The binder covers a patch of bacterial acyl carrier protein where exposed hydrophobic side chains, mostly on helices, lie among aspartates and glutamates.

The target's sequence: MAVFEDVRDVVVEQLSVDADAVKLDSKIVEDLGADSLDVVELIMALEDKFDVEIPDSDAEKLLTIKDVVDYIEKL

The starting minibinder, which meets this patch with two helices: SMLMKKIEEAEETAIQVLITILMRAKRRGKPDVMKQAREVDPKLMALQARKEEGTEELLEQLEAVIAEAEEVKKLVN

This is the structural model for those sequences.
Amino acid sequence: MAVFEDVRDVVVEQLSVDADAVKLDSKIVEDLGADSLDVVELIMALEDKFDVEIPDSDAEKLLTIKDVVDYIEKL
Amino acid sequence: SMLMKKIEEAEETAIQVLITILMRAKRRGKPDVMKQAREVDPKLMALQARKEEGTEELLEQLEAVIAEAEEVKKLVN
């Protein structure tokens, strides 16, 4: 759960969305209104938050908040 | 419906291709490629707004966006 809360905080900051709008099943583009650049900037903010590098081959698959949380939890 | 599933899959593919392009271009310092990818993005967003139309024409337009994105991706392969 702490990973979700950390991810939510980054998403709220990067996308300027309400915390209540961010759920595990939220689609980052379709539900949270991000375009592709917003997603890339979000991924880079997540890299900074969690001190990791996310290869482009993994980054392209991070389409929902759950995808992001699951990815970070496996590190 | 099958057509709606194809539209959703095409949309997802377009998003994935653009993310890959933008990640590579930003990390490699290729602003010209960033600019080209940024020109494709609004076309995708406009088609996403029409997704509920569920038409063959919409699917064809999404496939054209994918093809355009794949051409840009060649610049960062």

Every structure and every change in binding described here is computed by a model, not measured. Each step mutates the current lead, the best design so far.

The binder's Met23 rests against target Val40, Ile43 and Ala59, while its Asp41 hydrogen-bonds to target Ser36. Would M23W with D41Y strengthen the binder's grip?

Prediction: No, the modelled grip is far weaker. The variant cannot be placed reliably on the target. Either aromatic ring may be too bulky, but their effects cannot be separated.

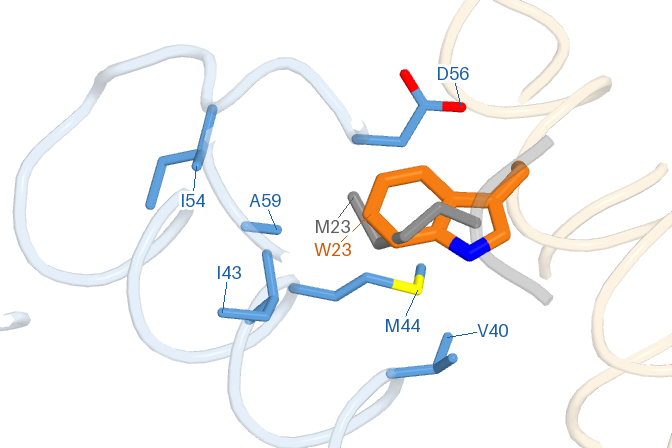
M23W is shown with the old side chain in gray, the new one in orange, and target residues including Val40, Ile43 and Ala59 in blue. These views use one predicted model apiece and draw its polar contacts as dashes; some don't hold up in repeat predictions, and the text doesn't count them.

Consider R38Y, in helix 2, where the binder's arginine lies against target Leu37. Does it raise, lower or preserve binding?

Prediction: It lowers computed binding. Tyrosine still meets Leu37, but binder Met45 loses target Val29, and binder Lys51 loses its salt bridge to target Glu30. Accommodating the ring may shift the helix.

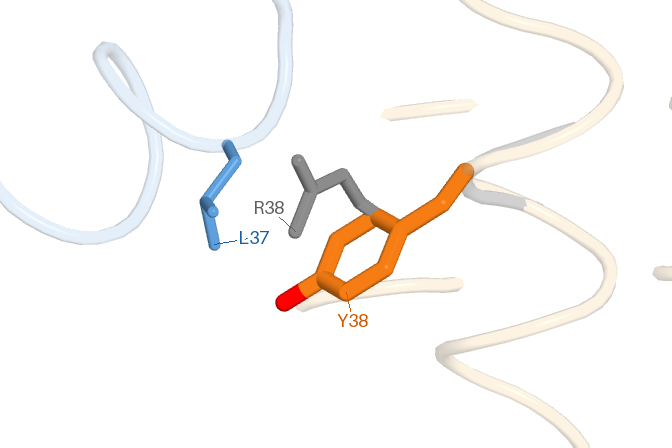
R38Y is shown beside target Leu37.

What does R38Q, which puts a shorter, neutral side chain in place of that same arginine on target Leu37, do to the interaction?

Prediction: It tightens the predicted interaction, and the variant becomes the current lead. Glutamine only grazes Leu37, so added contact is not the explanation. Perhaps a smaller residue lets the helix settle more comfortably.

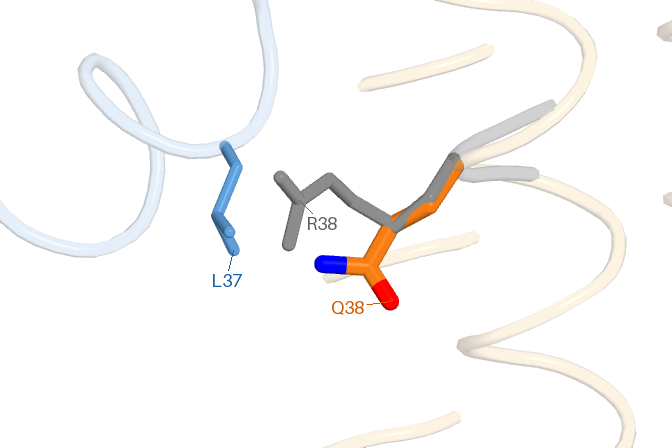
R38Q is shown beside target Leu37.

Does M23V, shortening the helix 1 methionine that reaches target Val40, Ile43 and Ala59, favor binding or disfavor it?

Prediction: It strongly disfavors binding in the model. Valine loses those partners and touches target Asp56 instead. It probably lacks the reach to fill this hydrophobic site.

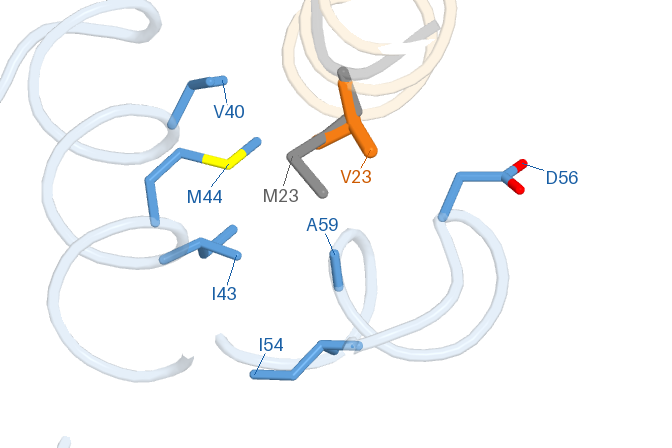
M23V is shown with target Val40, Ile43, Asp56 and Ala59.

Arg24, in the binder's helix 1, forms a salt bridge with target Asp56. Which binds more tightly, the R24L variant or the current lead?

Prediction: The current lead, by a wide computed margin. Leucine still touches Asp56 but cannot pair with its charge, which suggests that the salt bridge is what counts.

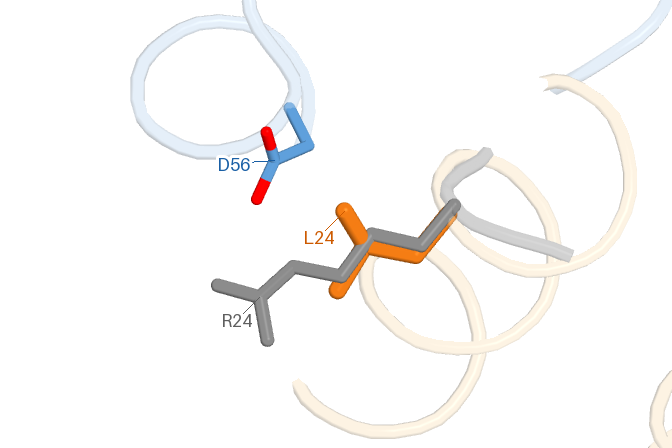
R24L is shown beside target Asp56.

In the binder's helix 2, Met34 only brushes target Leu37, and Pro42 has no lasting contact with the target. If M34Q and P42A were made, would binding suffer?

Prediction: No, binding is expected to improve, and both mutations join R38Q in the current lead. Gln34 and Ala42 stay just as detached, so the contacts offer no clear reason. Replacing proline may steady the helix, and glutamine may suit an exposed site, but neither is tested alone.

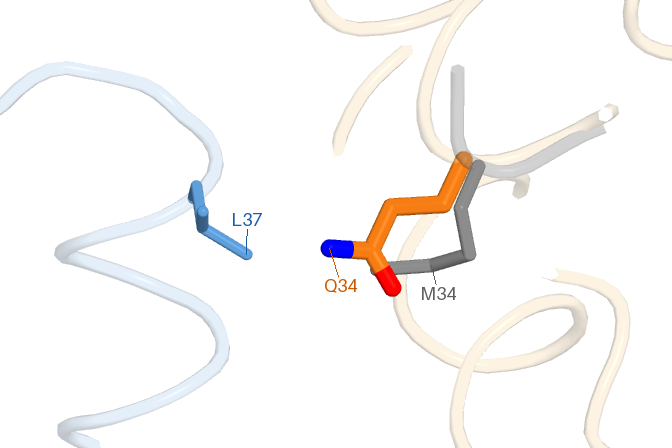
M34Q is shown near target Leu37.

The binder's Gln38 scarcely reaches target Leu37. Would Q38R, restoring the original arginine, strengthen the grip?

Prediction: No, it greatly weakens the predicted grip, although arginine lies against Leu37 again. Both larger residues tried here make that contact and fare worse than glutamine, so bulk may be a liability.

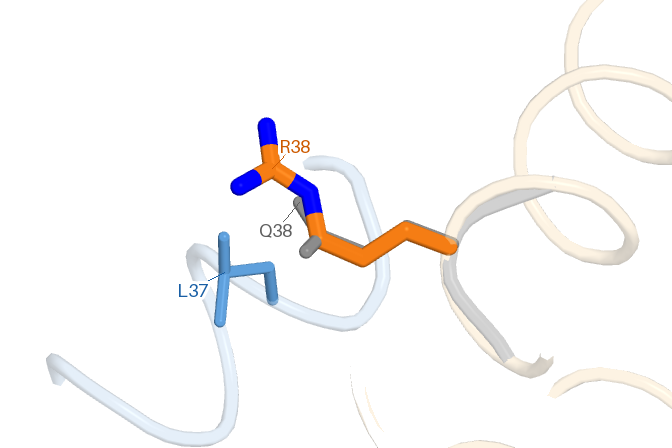
Q38R is shown beside target Leu37.

Consider K26A, which trims a helix 1 lysine lying along target Met44. Does it raise, lower or preserve binding?

Prediction: It lowers modelled binding. Alanine hardly reaches Met44, suggesting that the hydrocarbon stem of lysine provides useful packing.

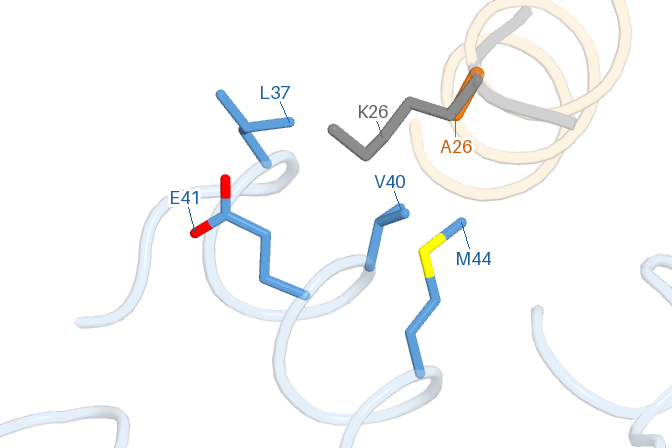
K26A is shown with target Val40, Glu41 and Met44.

Ile15, in the binder's helix 1, sits against target Val29. What does I15K do to the interaction?

Prediction: It loosens the computed interaction sharply. Lysine still touches Val29 and gains a salt bridge to target Glu30, while binder Gln16 loses target Leu63. The new ion pair probably cannot repay the cost of bringing a charge into a hydrophobic contact.

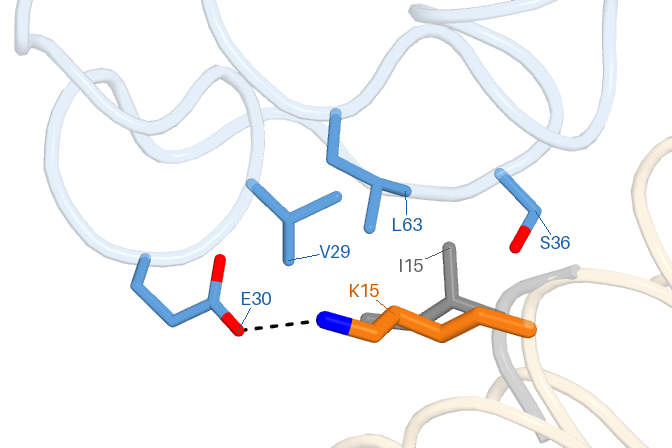
I15K is shown with target Val29, Glu30 and Leu63.

The binder's Leu18, in helix 1, grazes target Ser36, and its Met45, in helix 2, rests on target Val29 and Asp35. Does L18Q with M45L favor binding or disfavor it?

Prediction: The pair heavily disfavors predicted binding. Gln18 still grazes Ser36, but Leu45 keeps no steady hold on the target. Losing methionine's reach is a plausible cause, though L18Q may contribute.

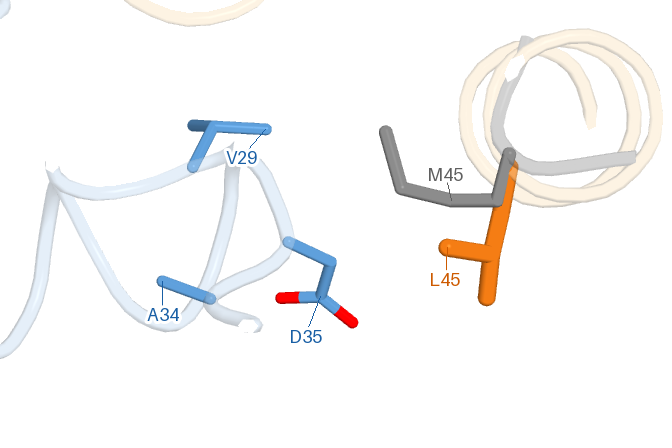
M45L is shown with target Val29, Ala34 and Asp35.

The binder's Asp41, in helix 2, hydrogen-bonds to the side chain and backbone of target Ser36, close to the like charge of target Asp35. Which binds more tightly, the D41K variant or the current lead?

Prediction: The current lead is expected to bind far more tightly, and the variant finds no dependable binding position. Lysine cannot accept hydrogen bonds as aspartate does, which probably outweighs any relief from repulsion.

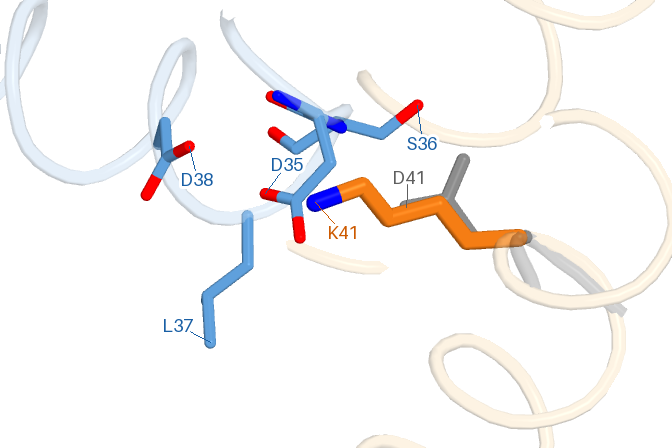
D41K is overlaid on the earlier design's pose, near target Asp35, Ser36 and Asp38.

If M23Q put a polar amide where the binder's methionine meets target Val40, Ile43 and Ala59, would binding suffer?

Prediction: Yes, modelled binding suffers badly, and the binder's placement becomes uncertain. Glutamine has roughly methionine's length, so this result and M23V together suggest that the site needs both reach and hydrophobicity.

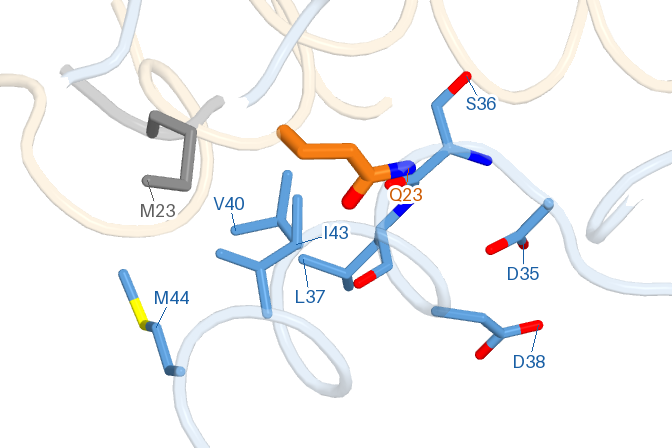
M23Q is overlaid on the earlier design's pose, with target Val40, Ile43 and Met44.

The binder's Gln16, in helix 1, lies against target Glu60 and Leu63, while its Asp41 holds target Ser36. Would Q16E with D41K strengthen the grip?

Prediction: No, the computed grip is much weaker, with no trustworthy arrangement of the complex. Glutamate might repel Glu60, but D41K alone is already very damaging, so the effect of Q16E is unknown.

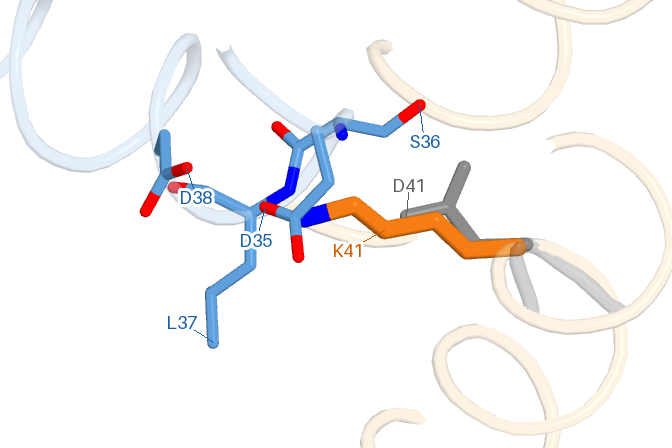
D41K from this double variant is overlaid on the earlier design's pose, near target Asp35 and Ser36.

Consider I15V with I19V, in helix 1, where Ile15 meets target Val29 and Ile19 meets target Val39, Ala59 and Glu60. Does the pair raise, lower or preserve binding?

Prediction: It lowers predicted binding steeply. Binder Val15 keeps its partner, but Val19 trades Ala59 and Glu60 for target Ser36 and Val40, and binder Asp41 loses its hydrogen bond to the Ser36 backbone. The shorter side chains may let the binder slip, though neither can be blamed individually.

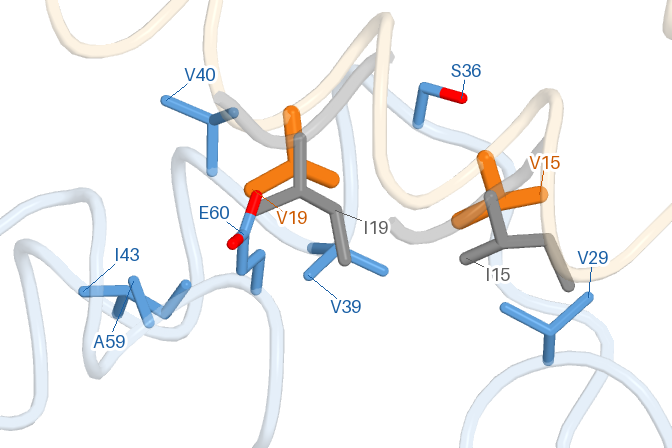
I15V and I19V are shown with target Val29, Val39, Ala59 and Glu60.

Gln48, in the binder's helix 2, lightly touches target Val29 and Glu30. What does Q48L do to the interaction?

Prediction: It tightens the modelled interaction, and the mutation is carried into the current lead. Leucine only brushes Val29, so the contacts leave the gain unexplained. Its helix-forming tendency or nonpolar surface may help.

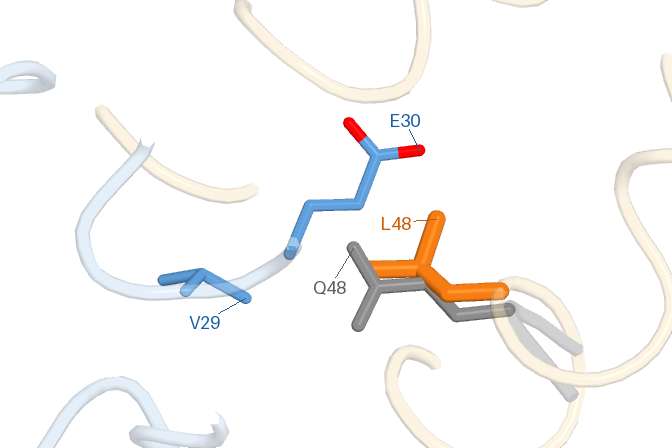
Q48L is shown with target Val29 and Glu30.

The binder's Arg27, in helix 1, forms a salt bridge with target Glu47 and a hydrogen bond to the backbone of target Ile54; its Met45 rests on target Val29 and Asp35. Does R27L with M45R favor binding or disfavor it?

Prediction: The pair strongly disfavors computed binding. Leu27 makes no lasting contact. Arg45 keeps Asp35 and hydrogen-bonds to the backbone of target Ala34, but leaves Val29. The new bond apparently cannot offset the losses, whose separate costs are unknown.

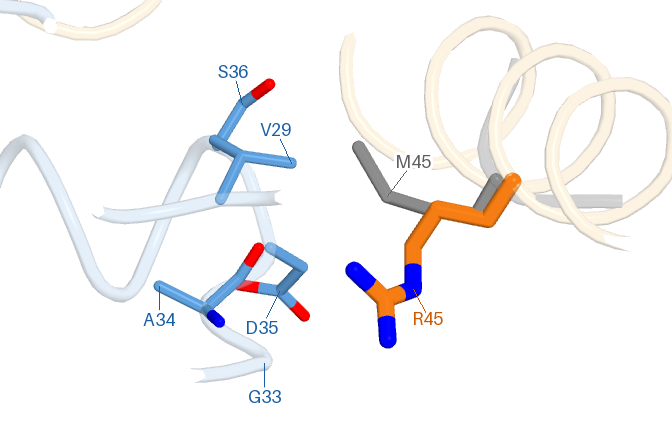
M45R is shown with target Val29, Ala34 and Asp35.

The best design overall carries M34Q, R38Q, P42A and Q48L, and is predicted to bind far better than the starting design, with a confidently modelled interface.

Its sequence: SMLMKKIEEAEETAIQVLITILMRAKRRGKPDVQKQAQEVDAKLMALLARKEEGTEELLEQLEAVIAEAEEVKKLVN

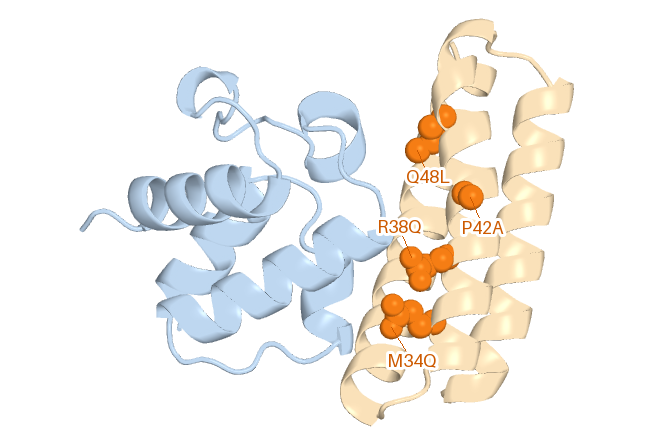
The final complex is shown with the target in pale blue, the binder in pale orange, and side chains that differ from the start as orange spheres.

What does this target want from a binder?

The predictions favor a hydrophobic center with enough reach: binder Ile15 on target Val29, Ile19 on target Val39 and Ala59, and Met23 on target Val40, Ile43 and Ala59. Binder Met45 probably helps too, though it is changed only in pairs. Around that center, they favor matched polar partners: binder Arg24 for target Asp56, Asp41 as a hydrogen-bond acceptor for target Ser36, and probably Arg27 for target Glu47. Binder Lys26 supplies a long stem for target Met44 and, in the final model, a salt bridge to target Glu41.

The predicted gains come from the fringe of the interface on helix 2: glutamine at 38, leucine at 48, and Gln34 together with Ala42. The predictions argue against shortening the central side chains or making them polar, placing arginine or tyrosine at 38, and giving up established contacts for a positive charge simply because the target is acidic.